The target is small, acid-soluble spore protein H from Staphylococcus.

Target sequence: MNKNHIKEALSKNSEIIIETVEHERITVKAIEDNDDSQYLHVTEPKDQQVEIDKITDIQVNNFDQL

Starting minibinder sequence: SLRDLIRAARGADIGNMYDYIARMSRSARVLKEAHPDKVSERYKRFNAQLYVVIKLANNADGDKEIQKKLREKWLELVEIFEELVEAAES

This is the structural model for those sequences.
Amino acid sequence: MNKNHIKEALSKNSEIIIETVEHERITVKAIEDNDDSQYLHVTEPKDQQVEIDKITDIQVNNFDQL
Amino acid sequence: SLRDLIRAARGADIGNMYDYIARMSRSARVLKEAHPDKVSERYKRFNAQLYVVIKLANNADGDKEIQKKLREKWLELVEIFEELVEAAES
């Protein structure tokens, strides 16, 4: 998954869950809009960086789509 | 079934690879947790190859050389996944 996929998911959902190669599950509500192509800079719910090339999946809450 | 997943992933278009990445990654974890002694080495190889494939897929748009390399590394990934499934069944 690249940064554009994550931005698209956040434009449609108030939060997403990303999963990594190491199977870490990270809740993302907001990211910093910057030029970093290697790391996703998560700002909500807490500050953290996630290596974009380790992201295996994006999960969304489908209740808003029903 | 995992055999249906392997067949489908082997023939995946570049546009469908992210769905198969998610599905194979979760299945590999389930098998590793269920059969750690049988699959541990192949699980490590699978994750190392998965990282290579994700890097290529994230950079493949509009780049024929990356798309060619992605196809090659993709087929290697699916083969490692098949070996992992077979080891779990042994």
């Amino acid at each position: 998954m690249n940064k554009n996929h994550i931005k698209e998911a956040l434009s449609k959902n108030s939060e997403i869950i990303i999963e990594t190669v190491e199977h870490e599950r990270i809740t993302v509500k907001a990211i910093e809009d910057n030029d970093d192509s290697q790391y996703l800079h998560v700002t909500e719910p807490k500050d953290q960086q996630v290596e974009i090339d380790k992201i295996t999946d994006i999960q969304v809450n489908n209740f808003d789509q029903l | 079934s995992l055999r249906d997943l392997i067949r489908a992933a082997r023939g995946a278009d570049i546009g469908n690879m992210y769905d198969y990445i998610a599905r194979m990654s979760r299945s590999a974890r389930v098998l590793k947790e269920a059969h750690p002694d049988k699959v541990s080495e192949r699980y490590k190889r699978f994750n190392a190859q998965l990282y290579v494939v994700i890097k290529l897929a994230n950079n493949a748009d509009g780049d024929k050389e990356i798309q060619k390399k992605l196809r090659e590394k993709w087929l290697e990934l699916v083969e490692i996944f098949e070996e992992l499934v077979e080891a779990a069944e042994s």

All structures and changes in binding described here are computational predictions, and none has been checked by experiment.

## Design 1: positions 22 and 58

What happens when the starting binder receives A22→G in helix 2 and N58→S in helix 3?

Result: The pair is predicted to weaken binding greatly. Originally, A22 rests against target D57, while N58 hydrogen-bonds to target D53 and the backbone of target M1 and N2. The mutant cannot be placed reliably on the target. Glycine may loosen the helix and serine may be too short for those bonds, but their effects cannot be separated. The starting sequence remains the working design.

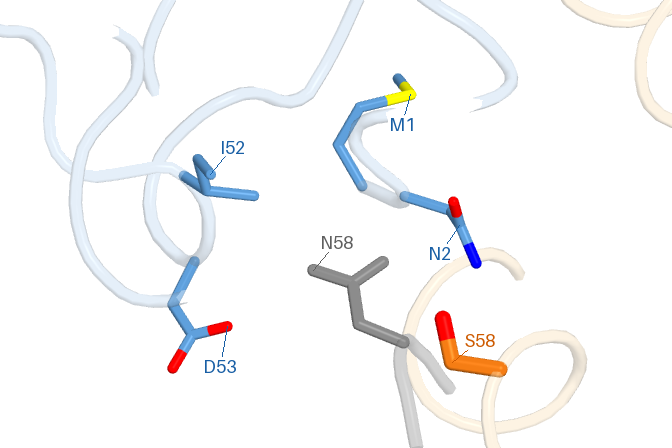
N58→S near target M1, N2, I52 and D53, with the old side chain gray, the new one orange and target residues blue. Throughout, dashed lines are the polar contacts of just the one model drawn; a bond that most other predictions lack is treated as absent in the text.

## Design 2: positions 18 and 58

How does the binder fare with Y18→I in helix 2 and N58→I in helix 3?

Result: This combination is predicted to be very damaging, and it is dropped. Y18 normally lies against target M1 and H5, and after the mutations no dependable binding arrangement emerges. Isoleucine offers neither tyrosine's broad ring nor asparagine's hydrogen-bonding amide, so either loss could matter.

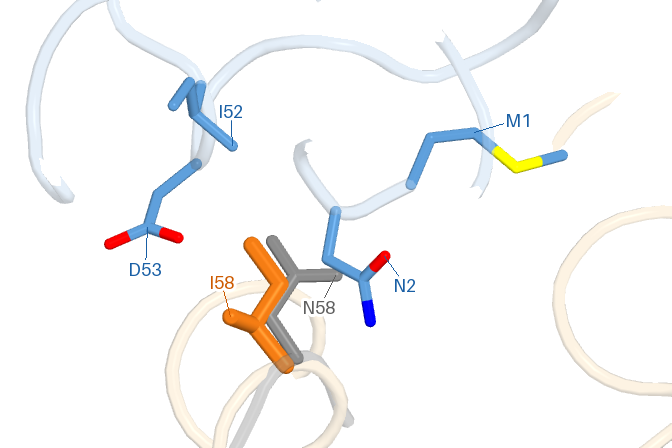
N58→I, laid onto the earlier design's pose, with target M1, N2, I52 and D53.

## Design 3: position 59

What does N59→R, in helix 3, do?

Result: It is predicted to strengthen binding. The asparagine has no lasting contact with the target, whereas arginine forms a salt bridge with target D53. Its length and positive charge probably let it engage a carboxylate that the shorter, neutral side chain leaves unused. N59→R joins the working design.

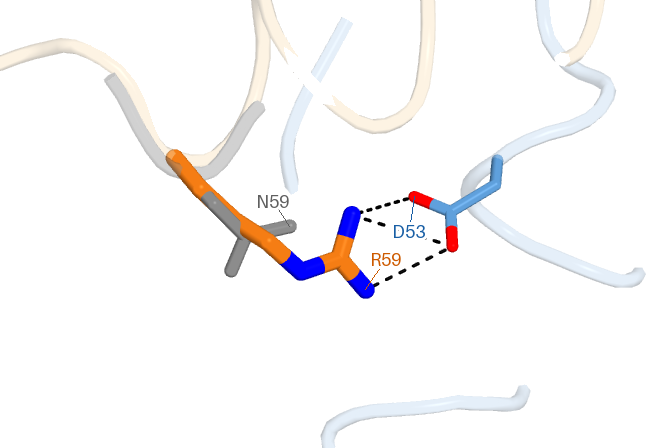
N59→R beside target D53.

## Design 4: position 18

What is the effect of Y18→S in helix 2?

Result: The mutant is predicted to bind far more weakly. Tyrosine's packing against target M1 and H5 gives way to a glancing contact with target T56, and binder N58 stops leaning on target N2. Serine seems too small to support the target's N-terminal region as the ring does. Y18 is retained.

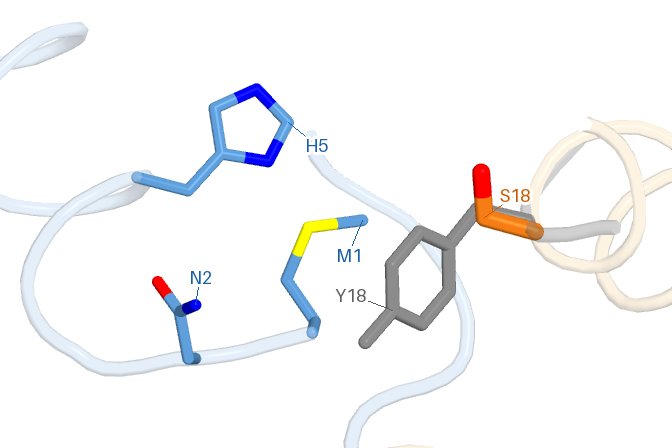
Y18→S with target M1, N2 and H5.

## Design 5: position 47

How does N47→R, in helix 3, affect the interface?

Result: The mutation is predicted to be tolerated, with binding about unchanged. Asparagine sits against target V21, while arginine only grazes target V21 and E22, forming no salt bridge with the glutamate. Elsewhere, binder S25 comes to rest on target T56. Placing opposite charges near each other does not guarantee a useful pairing, and the working design keeps N47.

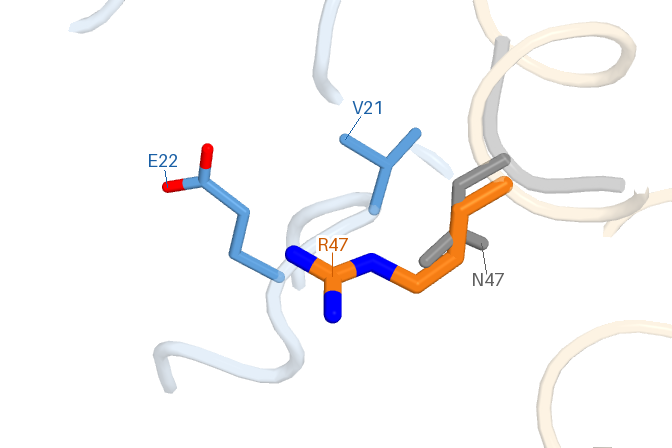
N47→R next to target V21 and E22.

## Design 6: positions 43 and 47

What comes of combining Y43→F and N47→Y, a turn apart in helix 3?

Result: Together they are predicted to boost binding. Position 43 exchanges a hydrogen bond to target H23 for packing against it, and position 47 now covers target H23 as well as V21. Aromatic rings plausibly suit this patch of histidine and valine, although neither mutation can be credited alone.

Other contacts shift too. Binder R29 gains a salt bridge with target E19, and binder L50 and I54 settle against target T56, with L50 leaving target V21. Binder N58 loses its backbone bond to target M1 and its packing on target N2. Both mutations are carried forward.

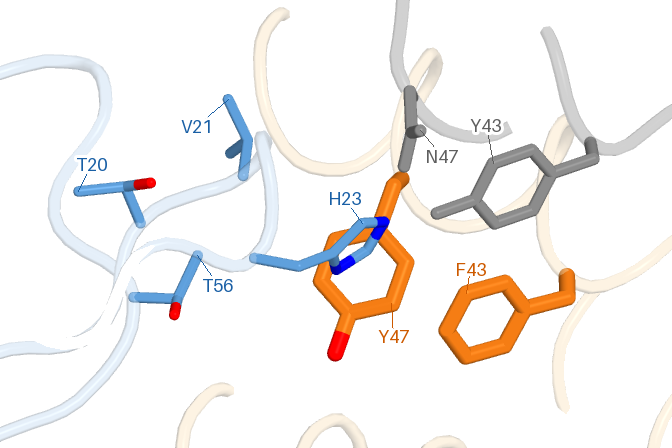
N47→Y and Y43→F with target T20, V21, H23 and T56.

## Design 7: positions 55 and 58

What if helix 3 carries K55→R and N58→V?

Result: These mutations are predicted to diminish binding sharply. In the working design, K55 lies against target D53 and N58 hydrogen-bonds to it, but the mutant has no trustworthy modelled position. Arginine preserves the positive charge while valine removes the amide, which makes position 58 the likelier cause without proving it. Neither mutation is kept.

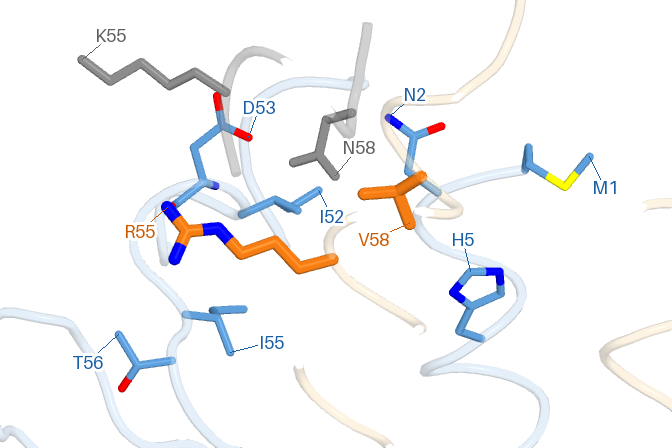
N58→V and K55→R among target M1, N2, H5, I52, D53, I55 and T56.

## Design 8: position 22

How does the binder respond to A22→S in helix 2?

Result: It is predicted to bind more tightly. Alanine at this stage only brushes target M1, T56 and D57. Serine hydrogen-bonds to that aspartate, and binder R26 gains a hydrogen bond to the backbone of target I58. A hydroxyl appears to give the carboxylate a partner while adding little bulk. A22→S enters the working design.

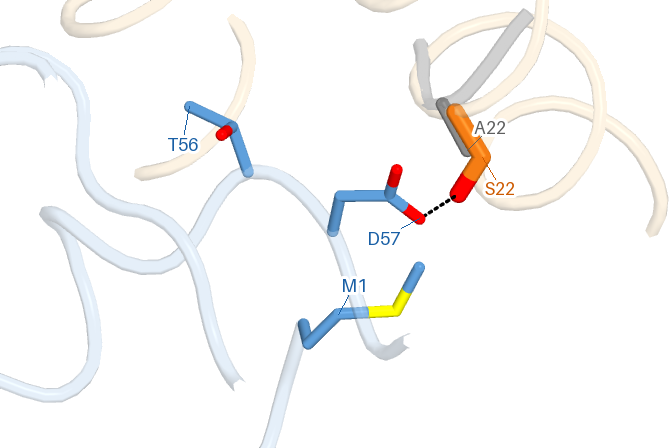
A22→S with target M1, T56 and D57.

## Design 9: positions 26 and 58

What follows from R26→N in helix 2 together with N58→F in helix 3?

Result: The pair is predicted to be severely harmful and is set aside. R26 had been salt-bridged to target D57 and bonded to the target I58 backbone. N58 had been bonded to target D53 and was again touching target N2. No convincing complex is obtained for the mutant. Lost charge and reach at 26, a bulky nonpolar ring at 58, or both could be responsible.

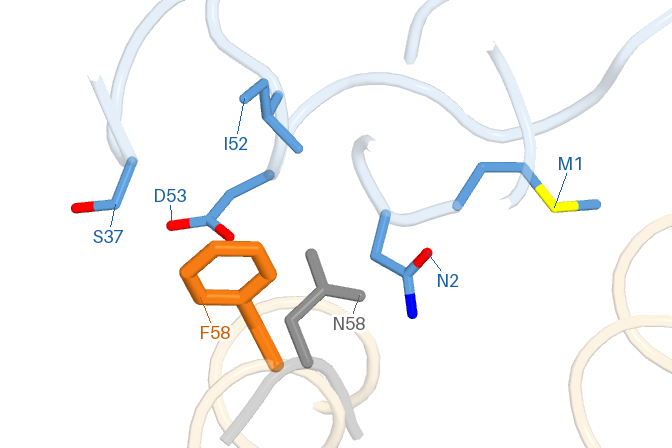
N58→F, overlaid on the earlier design's pose, with target M1, N2, S37, I52 and D53.

## Design 10: position 26

What difference does R26→K make in helix 2?

Result: Lysine is predicted to weaken binding. It preserves the salt bridge with target D57 but loses arginine's packing against that residue and its hydrogen bond to the target I58 backbone. Charge alone therefore seems insufficient, with arginine's flat guanidinium group supplying extra surface and hydrogen-bond donors. R26 stays.

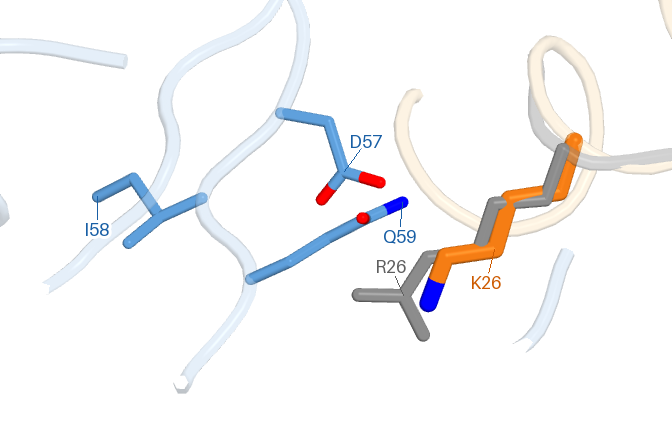
R26→K alongside target D57, I58 and Q59.

## Design 11: positions 43 and 47

How do F43→D and Y47→K, in helix 3, play out?

Result: They are predicted to be damaging. D43 hydrogen-bonds to target H23, where phenylalanine had packed. K47 still touches target V21 and H23 and adds a salt bridge with target E22. Binder S22 and S25 also gain contacts around target T56 and D57.

However, binder R26 loses its bond to the target I58 backbone, and binder Y51 comes away from target V21. The new polar interactions may not repay these losses and the cost of stripping water from charged groups. The working design keeps its aromatic pair.

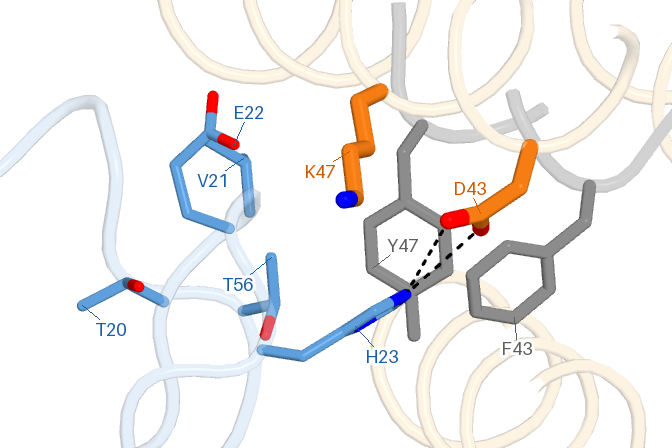
Y47→K and F43→D with target T20, V21, E22, H23 and T56.

## Design 12: position 26

What happens with R26→Y in helix 2?

Result: This mutation is predicted to diminish binding greatly. Arginine's interactions with target D57 and I58 disappear, tyrosine finds no stable partner, and binder Y51 loses touch with target V21. The larger setback than with lysine fits the idea that both charge and shape matter here. The working design is unchanged.

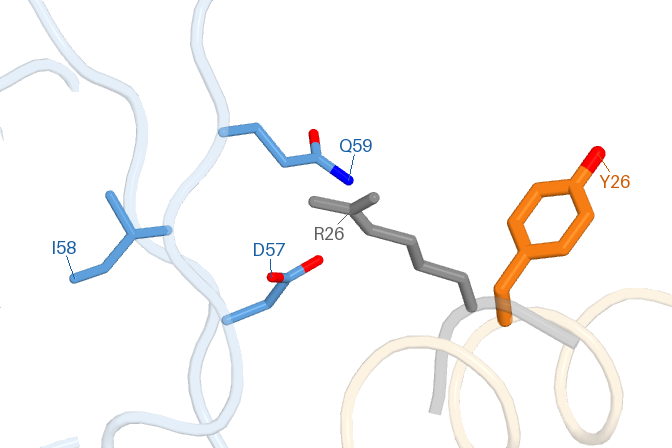
R26→Y near target D57, I58 and Q59.

## Design 13: position 58

What does N58→E, in helix 3, do on its own?

Result: It is predicted to be highly damaging. Asparagine nestles against target N2 and hydrogen-bonds to target D53, whereas the glutamate mutant has no reliable placement. A longer, negatively charged side chain would probably repel the aspartate and could not donate that bond. A need for the amide would also fit the earlier paired mutations at this position. N58 is retained.

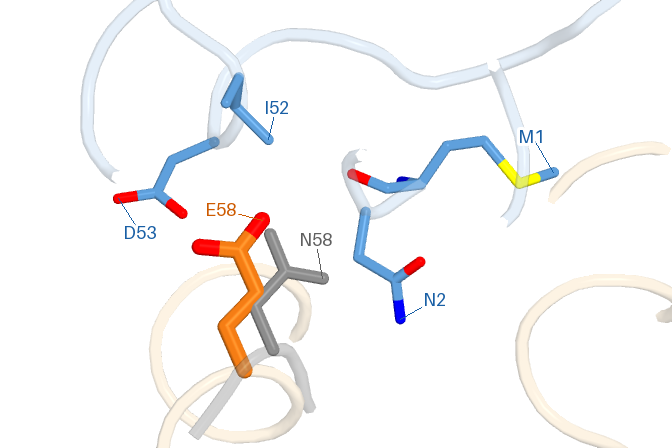
N58→E, superimposed on the earlier design's pose, with target M1, N2, I52 and D53.

## Design 14: position 54

What is the outcome of I54→G in helix 3?

Result: The binder is predicted to bind much more weakly. Isoleucine fits against target D53 and T56, and without it the model settles on no clear complex. Glycine likely leaves a hollow in the interface and may also destabilize the helix. I54 stays.

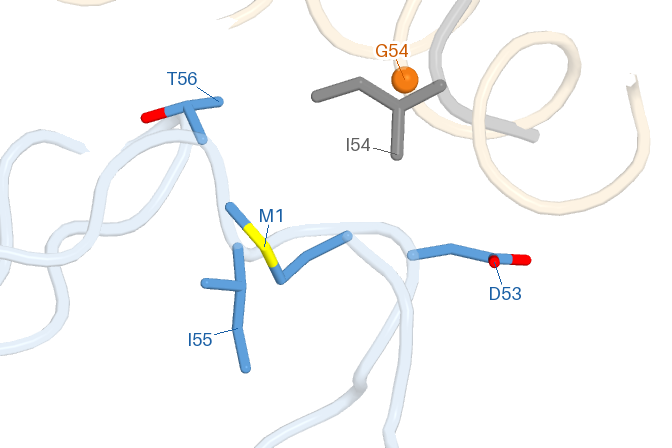
I54→G with target M1, D53, I55 and T56.

## Design 15: position 29

How does R29→N, in helix 2, compare with the working design?

Result: It is predicted to be harmless, though no improvement. Arginine forms a salt bridge with target E19 but also lies near the positively charged target R25. Asparagine merely skims target E19 and H23. Removing an attraction and a repulsion together may roughly cancel out. The mutation is not adopted.

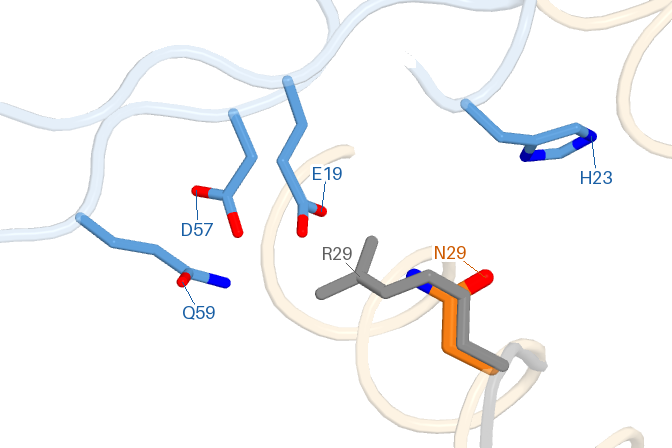
R29→N near target E19, H23, D57 and Q59.

## Design 16: position 29

What about R29→Y at the same site?

Result: Tyrosine is predicted to be harmful. The salt bridge with target E19 goes, and no persistent contact replaces it. Since asparagine also gives up that bridge without a penalty, the contacts do not fully explain the difference. R29 is kept.

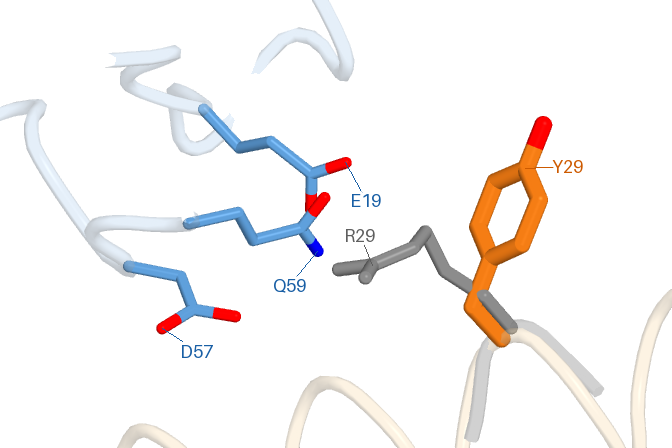
R29→Y with target E19, D57 and Q59.

## What does this target want from a binder?

The best overall is design 8, which carries A22→S, Y43→F, N47→Y and N59→R. It is predicted to bind far more tightly than the starting binder, and its interface is modelled with confidence.

Final sequence: SLRDLIRAARGADIGNMYDYISRMSRSARVLKEAHPDKVSERFKRFYAQLYVVIKLANRADGDKEIQKKLREKWLELVEIFEELVEAAES

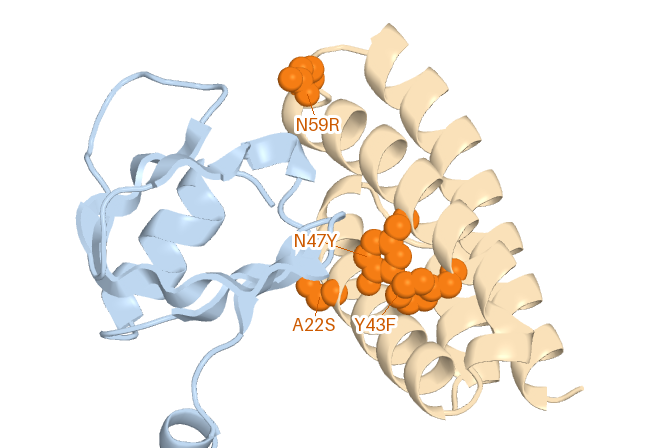
The final complex, with the target pale blue, the binder pale orange and side chains that differ from the start as orange spheres.

The predictions favor a binder that supplies partners for target D53 and D57. Around target D53, helix 3 does best with a hydrophobic isoleucine at 54, a hydrogen-bonding asparagine at 58 and a positively charged arginine at 59. At target D57, helix 2 does best with a small hydroxyl at 22 and an arginine at 26 that also reaches the target I58 backbone.

They also favor aromatic packing, with binder Y18 against target M1 and H5, and binder F43 and Y47 together over target V21 and H23. Binder position 29 is less demanding, accepting asparagine though not tyrosine.

The changes predicted to be worth avoiding are shrinking binder Y18 or I54, replacing N58, exchanging R26 even for lysine, and trading the aromatic pair at 43 and 47 for aspartate and lysine.